The target was a leucine-rich repeat-containing N-terminal plant-type domain-containing protein from Mesangiospermae.

Target sequence: MDYHNPNYATSLYHFIPSPLFLGKQIAPNAFQTTPKLHILDLSGNAGCLPEHPELSSMPELQELYLRRMQISVFPAEIMSLKQLRTLDLSQNSLQHIPQGVKDMTSLTQLDLSDNNISALPPELGMLEPSLQVLKLDGNPLRSIRRTILDRGTKAILKYLKERVAED

Starting minibinder sequence: MSRKRRVTRTAIVKVPLGPFSAALAGMAIRRGLAKLGKPDEAAYDYDITIRFHPGPSPEADEKPVTVTFERDE

Predicted structure:
Amino acid sequence: MDYHNPNYATSLYHFIPSPLFLGKQIAPNAFQTTPKLHILDLSGNAGCLPEHPELSSMPELQELYLRRMQISVFPAEIMSLKQLRTLDLSQNSLQHIPQGVKDMTSLTQLDLSDNNISALPPELGMLEPSLQVLKLDGNPLRSIRRTILDRGTKAILKYLKERVAED
Amino acid sequence: MSRKRRVTRTAIVKVPLGPFSAALAGMAIRRGLAKLGKPDEAAYDYDITIRFHPGPSPEADEKPVTVTFERDE
């Protein structure tokens, strides 16, 4: 049923897999053997991130910039980057943030601005001890009052953390 | 306490972006060191930044990449 929505229909009518589109994605193992890579910026390379990038090849990665890449699904492999301090996913098409972000305990800055996120997982609030900057501007966040959003990162995380027990 | 200074060296190189570009980050690092006159230097001595710039089109075979190498010297 839901595969008939306008987004699916648009994907169906415009999804003729062009070799040029697919040929511009980087290989999943593009970051193989880069143990001292600390900062990776792919911003502006629309569509270049593969579905399952092998990010564990960058065990010391501290900063990842994926702005303006036409990302619609949060790349699950990012949650394995245990040393990641800065994640920029701004100006993409994200709708959902997985609850597994709770495990990114090194994260100090998270930019989710200018996406299509309507609700945040309460588990994001579990990052309150470490996450210093959370940018959410330009999202249709209907589940959080504007007054909480305007109070900034600590208020937002405290609000979310209190909701973790609510199922 | 520290007698060392933080030194930053930057190279702009080109690398292919595409599904056959395995070890792309390693290629960018080696090309960056070679351009800095240090082709045999061990990359593990540095904190490394790689920025892949968009080319003039998504169809471009190679894209410019800035590689920055930092360490205390």
């Amino acid at each position: 049923m839901d595969y008939h929505n306008p987004n699916y229909a648009t994907s169906l009518y415009h999804f003729i897999p062009s070799p040029l589109f697919l040929g511009k994605q980087i290989a999943p193992n593009a970051f193989q053997t880069t143990p001292k890579l600390h900062i990776l910026d792919l911003s502006g390379n629309a569509g270049c991130l593969p579905e399952h990038p092998e990010l564990s090849s960058m065990p010391e990665l501290q900063e990842l910039y994926l702005r303006r890449m036409q990302i619609s699904v949060f790349p699950a492999e990012i949650m394995s980057l245990k040393q990641l301090r800065t994640l920029d996913l701004s100006q993409n098409s994200l709708q959902h943030i997985p609850q597994g972000v709770k495990d990114m305990t090194s994260l100090t800055q998270l930019d989710l601005s200018d996406n299509n996120i309507s609700a945040l997982p309460p588990e994001l609030g579990m990052l309150e001890p470490s996450l210093q900057v959370l940018k959410l501007d330009g999202n249709p966040l209907r589940s959080i009052r504007r007054t909480i959003l305007d109070r900034g990162t600590k208020a937002i995380l405290k609000y979310l953390k209190e909701r973790v027990a609510e199922d | 306490m520290s007698r060392k200074r933080r030194v930053t060296r930057t190279a702009i190189v080109k690398v292919p972006l595409g599904p056959f570009s395995a070890a792309l980050a390693g290629m960018a690092i080696r090309r960056g060191l070679a351009k800095l006159g240090k082709p045999d230097e061990a990359a593990y001595d540095y904190d490394i930044t790689i920025r892949f710039h968009p080319g003039p089109s998504p169809e471009a075979d190679e894209k410019p990449v800035t590689v920055t190498f930092e360490r205390d010297e």

All structures and effects below are model predictions, and none was tested experimentally.

The first variant carried D47→P in the binder's second strand, where D47 formed a salt bridge with target K36 and lay against target H38. When proline was introduced, the predicted complex was far weaker. The H38 contact survived but the salt bridge did not, and proline probably also strained the strand.

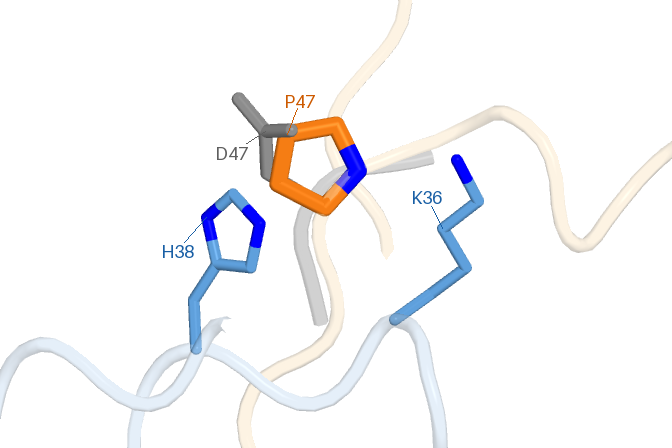
D47→P beside target K36 and H38, with the old side chain gray, the new one orange and target residues blue. These views use one predicted model apiece and draw its polar contacts as dashes; the text follows the consensus of the predictions, so the two can differ.

In the same strand, I50 touched target L37 and made backbone hydrogen bonds with target I39 and D41. The replacement I50→L was made, and the predicted outcome was an improvement, so it entered the parent sequence. Leucine kept the same contacts, which left the gain unexplained.

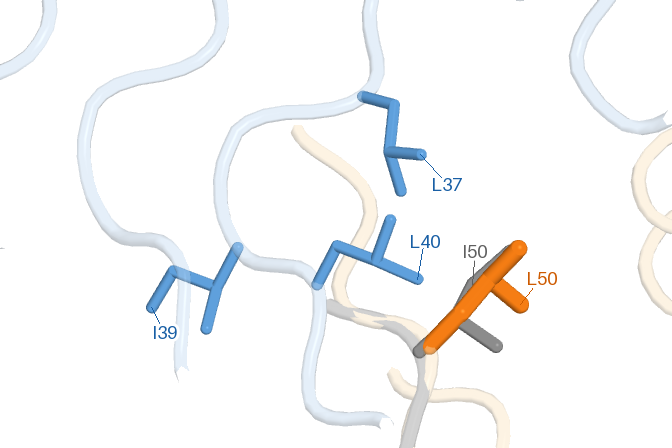
I50→L with target L37, I39 and L40.

D61→Y replaced a binder loop residue that formed a salt bridge with target K24. The variant was computed to be roughly affinity-neutral and was not kept. Tyrosine gave up the bridge and only grazed target I16, suggesting that this charge pair contributed little.

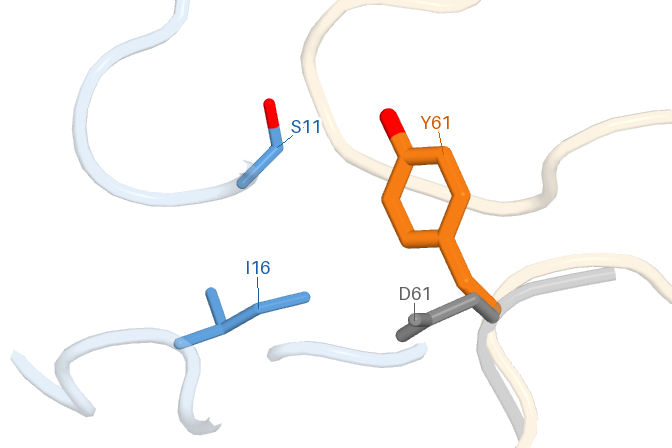
D61→Y with target S11 and I16, the old binder superimposed on the new pose.

I48→D altered a second-strand residue that rested against target L37 and hydrogen-bonded to the backbone of target K36, H38 and I39. In silico, affinity declined sharply relative to the parent sequence. The variant could not be placed reliably on the target, perhaps because burying a charge beside L37 disrupted the strand pairing.

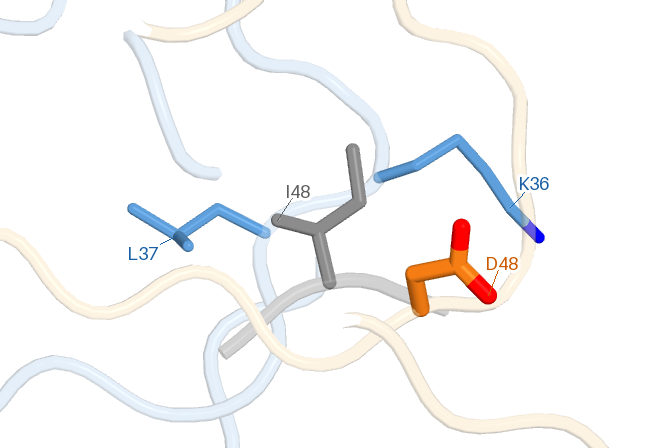
I48→D, overlaid on the earlier pose, with target K36 and L37.

R51→L changed a second-strand arginine that lay against target D41 and had formed a salt bridge with it in the starting design. With leucine in place, the modelled complex was much weaker. Leucine still reached D41, but a nonpolar side chain was presumably a poor partner for the carboxylate.

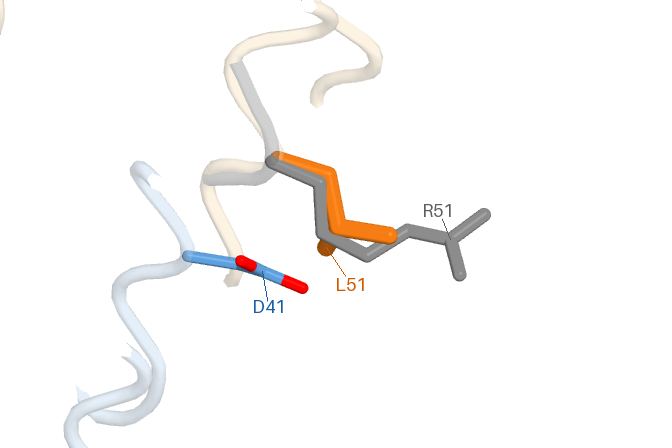
R51→L beside target D41.

Binder L50, in contact with target L37 and backbone-paired with target I39 and D41, received the replacement L50→K. The predicted result was a large decline in binding. No dependable pose emerged, and the likely cost was a charged amine among hydrophobic target side chains.

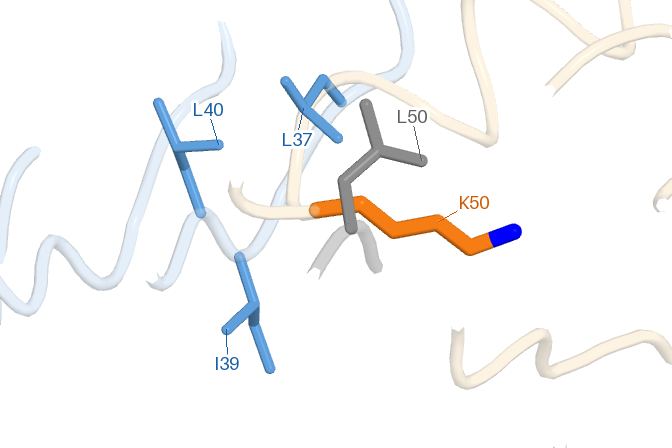
L50→K, overlaid on the earlier pose, with target L37, I39 and L40.

R51→K exchanged the arginine resting on target D41 for another cation. The variant was predicted to reduce affinity. Lysine still touched D41 and fared less badly than leucine had, which suggested that positive charge helped and that arginine's reach or hydrogen-bonding geometry mattered too.

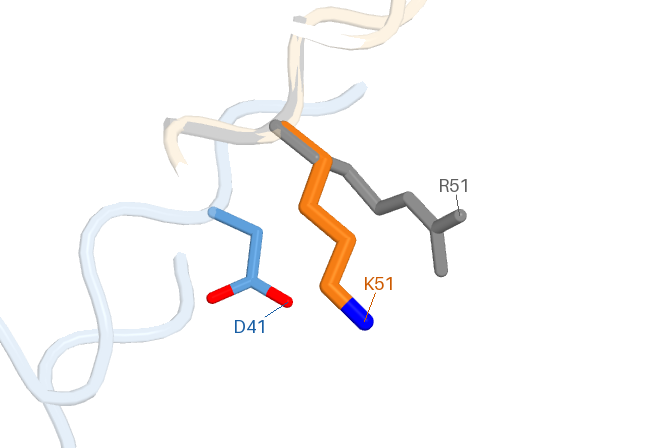
R51→K beside target D41.

H53→A shortened a loop residue just past the binder's second strand that only brushed target N45. Computed affinity improved over the parent sequence, and the replacement was carried forward with L50. A hydrogen bond to target N45 now came from the backbone of binder A53 instead of F52. Binder G55 also bonded to the backbone of target G44, binder K63 bonded to N45, and binder I48 settled against target K36. Removing the ring may have let the loop lie closer to the target.

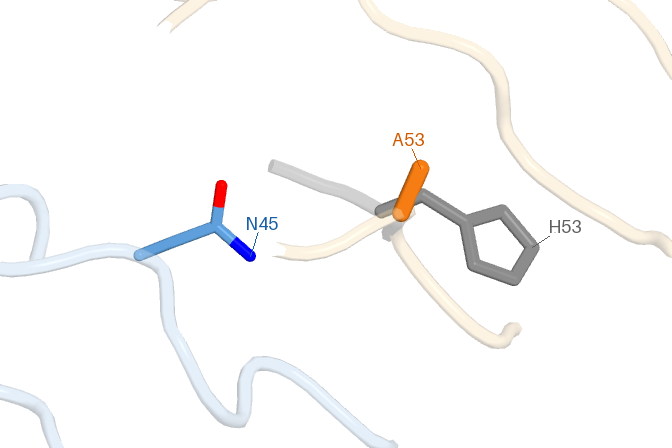
H53→A beside target N45.

The next variant carried I48→K, where isoleucine touched target K36 and L37 and paired with the backbone of target K36, H38 and I39. When lysine was introduced, the predicted complex was far weaker. As with aspartate, the binder's placement was uncertain. Both charges had now done badly, pointing to a need for a hydrophobic side chain.

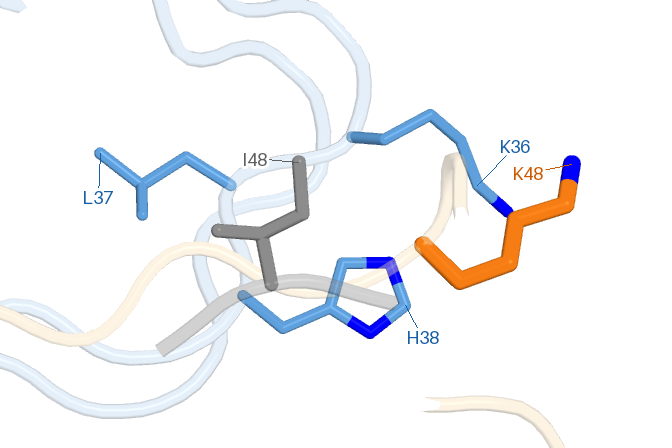
I48→K, overlaid on the earlier pose, with target K36, L37 and H38.

L50→Y put a ring in place of the leucine that met target L37 and the backbone of target I39 and D41. The outcome for modelled binding was a steep decline. Tyrosine kept those contacts and reached target F31. Elsewhere, binder L24 lost target I26 and A30, while binder F20 engaged target Q25, I26 and A27. The ring was probably too bulky to fit without disturbing its neighbours.

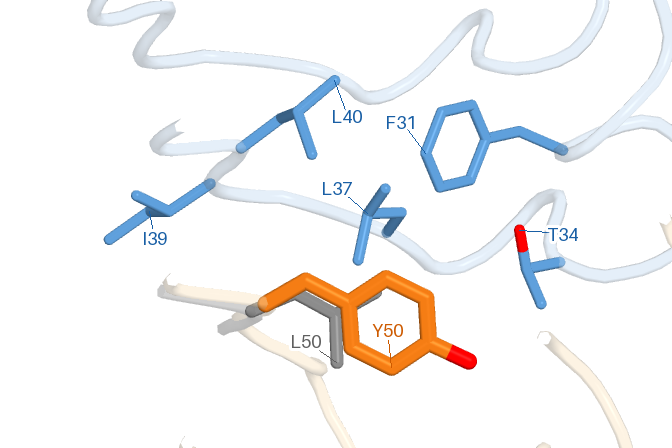
L50→Y among target F31, T34, L37, I39 and L40.

F52→T removed a second-strand ring that sat against target L40 and L42, at a position backbone-bonded to target D41. The replacement was predicted to be strongly affinity-reducing. Threonine kept D41 and L42 and added hydrogen bonds to target D41 and N45, but lost L40. The binder shifted, bringing its P19 onto target P50 and its F20 onto L40 and L42, while its L24 left target I26 and A30. The new contacts apparently could not make up for the ring's hydrophobic surface.

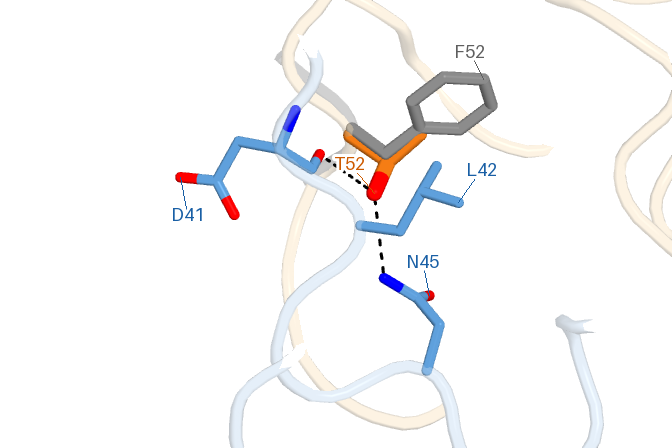
F52→T with target D41, L42 and N45, the old binder superimposed on the new pose.

Y46→F took the hydroxyl from a binder loop residue in marginal contact with target K36. In silico, affinity fell far below that of the parent sequence. The variant had no reliable pose. So slight a contact did not explain the loss, though the hydroxyl may have supported the binder's own structure.

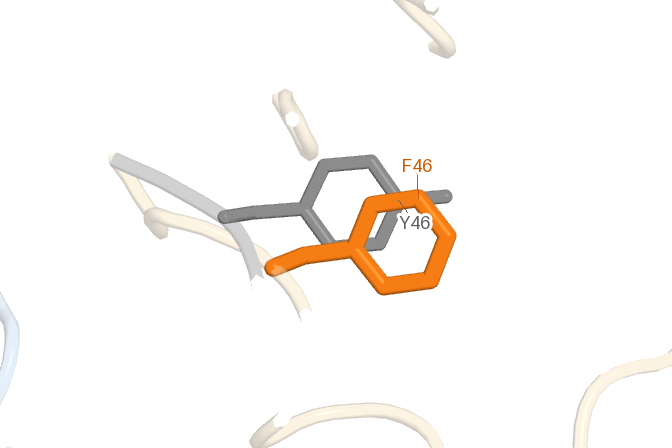
Y46→F, with no target residue near enough to draw.

F20→H changed a binder loop residue that had no consistent target partner in the parent sequence. With histidine introduced, the predicted complex was about as tight as before, and F20 was retained. Histidine found no lasting partner either, which probably accounted for the indifference.

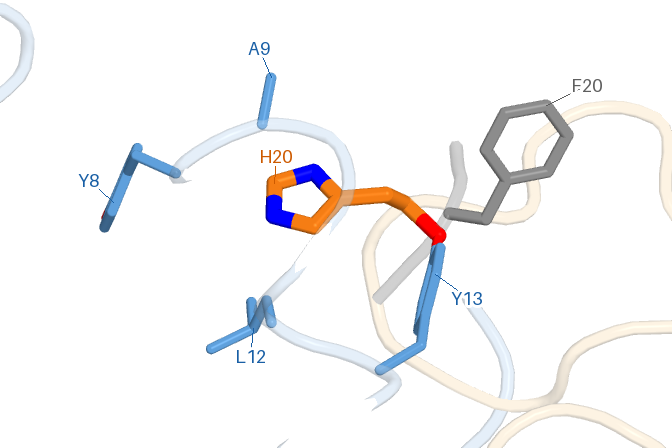
F20→H with target Y8, A9, L12 and Y13, the old binder superimposed on the new pose.

In the binder's second helix, D40 made no persistent contact with the target. The replacement D40→P was made, and predicted binding improved, so it joined L50 and A53 in the parent sequence. Proline had no regular partner either, but the pose moved: binder P19 met target P50, binder F20 met target L40 and L42, and binder L24 left target I26 and A30. Proline may have acted indirectly by restricting the local backbone. Similar changes had accompanied F52→T, so the shift alone did not guarantee a gain.

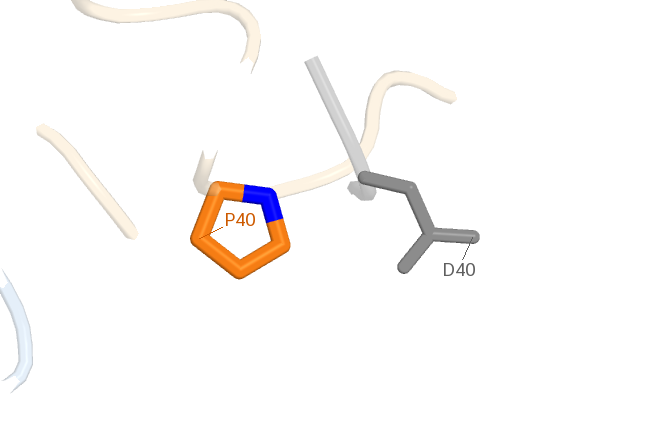
D40→P, the old binder superimposed on the new pose, with no target residue near enough to draw.

L50→I restored the starting residue where leucine now touched target L37 and L40 and paired with the backbone of target I39 and D41. The variant was approximately affinity-neutral in the model, and L50 stayed. Isoleucine made the same contacts, although binder F52 lost target L40. Leucine's earlier advantage seemed to depend on the surrounding sequence or pose.

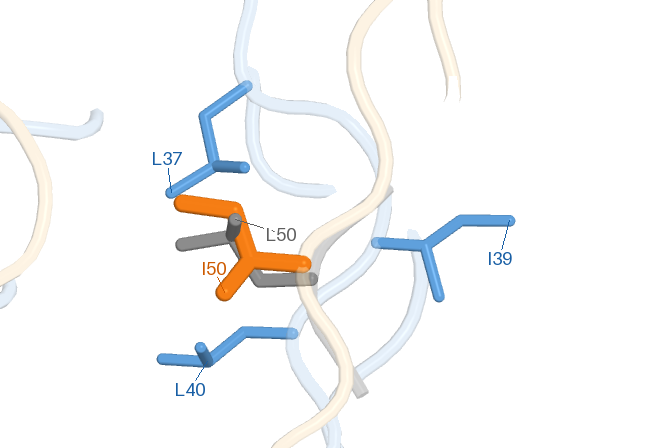
L50→I with target L37, I39 and L40.

Y46→W enlarged the binder loop residue that skimmed target K36. Computed affinity was on par with the parent sequence, which kept tyrosine. Tryptophan touched K36 just as lightly. Unlike phenylalanine, both tolerated rings can donate a hydrogen bond, a possible explanation that the target contacts did not confirm.

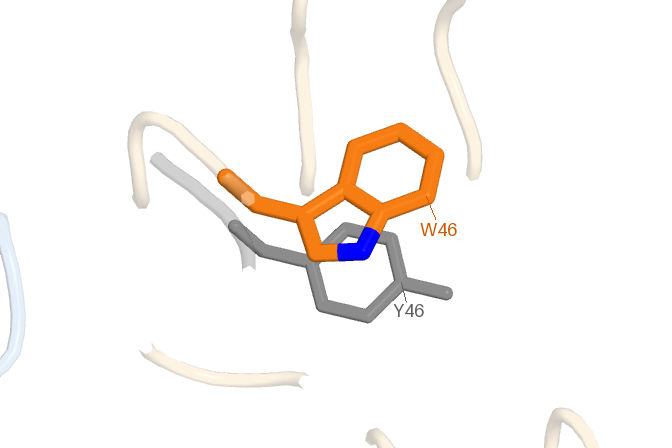
Y46→W, with no target residue near enough to draw.

D47→L replaced the strand aspartate that bridged to target K36 and leaned on target H38. When leucine was introduced, the predicted complex was weaker. It kept H38 but lost the salt bridge, and the pose shifted. Binder A23 and L24 regained target N29, I26 and A30, while binder P19 and F20 left target P50, L40 and L42. Leucine and proline had both removed the bridge and both done worse, suggesting that the negative charge mattered.

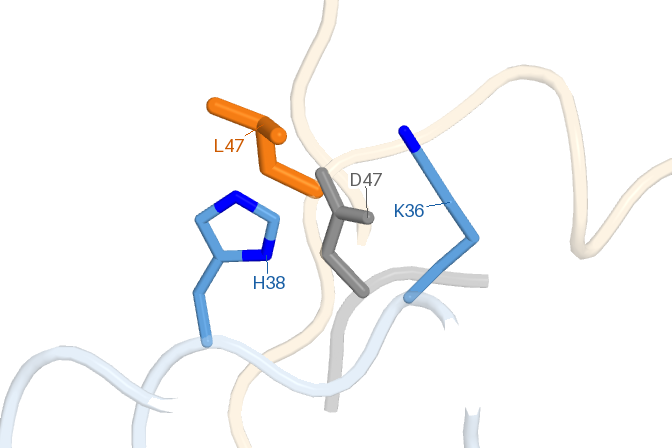
D47→L beside target K36 and H38.

The best design combined I50→L, H53→A and D40→P, and was predicted to bind far better than the start, with a confidently modelled interface.

Final sequence: MSRKRRVTRTAIVKVPLGPFSAALAGMAIRRGLAKLGKPPEAAYDYDITLRFAPGPSPEADEKPVTVTFERDE

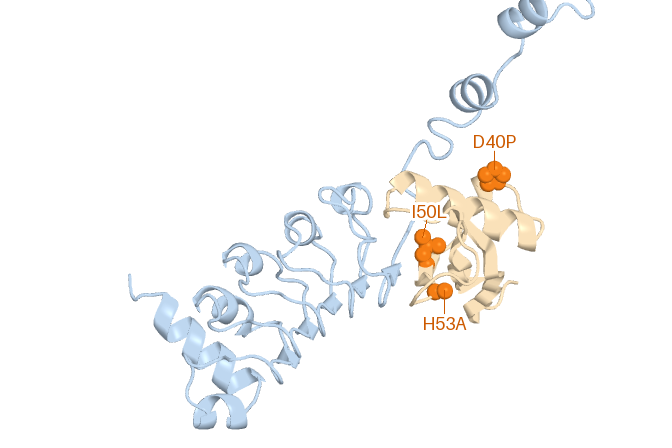
The final complex, with the target pale blue, the binder pale orange and side chains that differ from the start as orange spheres.

Overall, the predictions favored a binder strand paired with the target backbone from K36 to D41. On its hydrophobic face, they favored isoleucine at 48, leucine or isoleucine at 50 and phenylalanine at 52, covering target L37, L40 and L42. On the other face, they favored aspartate at 47 for target K36 and arginine at 51 for target D41. Beyond the strand, they preferred a small alanine at 53 near target N45, proline at 40, and tyrosine or tryptophan at 46. Binder F20 added hydrophobic contact in the final pose, though it was not varied there. The replacements to avoid were charges at 48 or 50, a bulky ring at 50, a small polar residue at 52, phenylalanine at 46, and loss of the complementary charges at 47 and 51.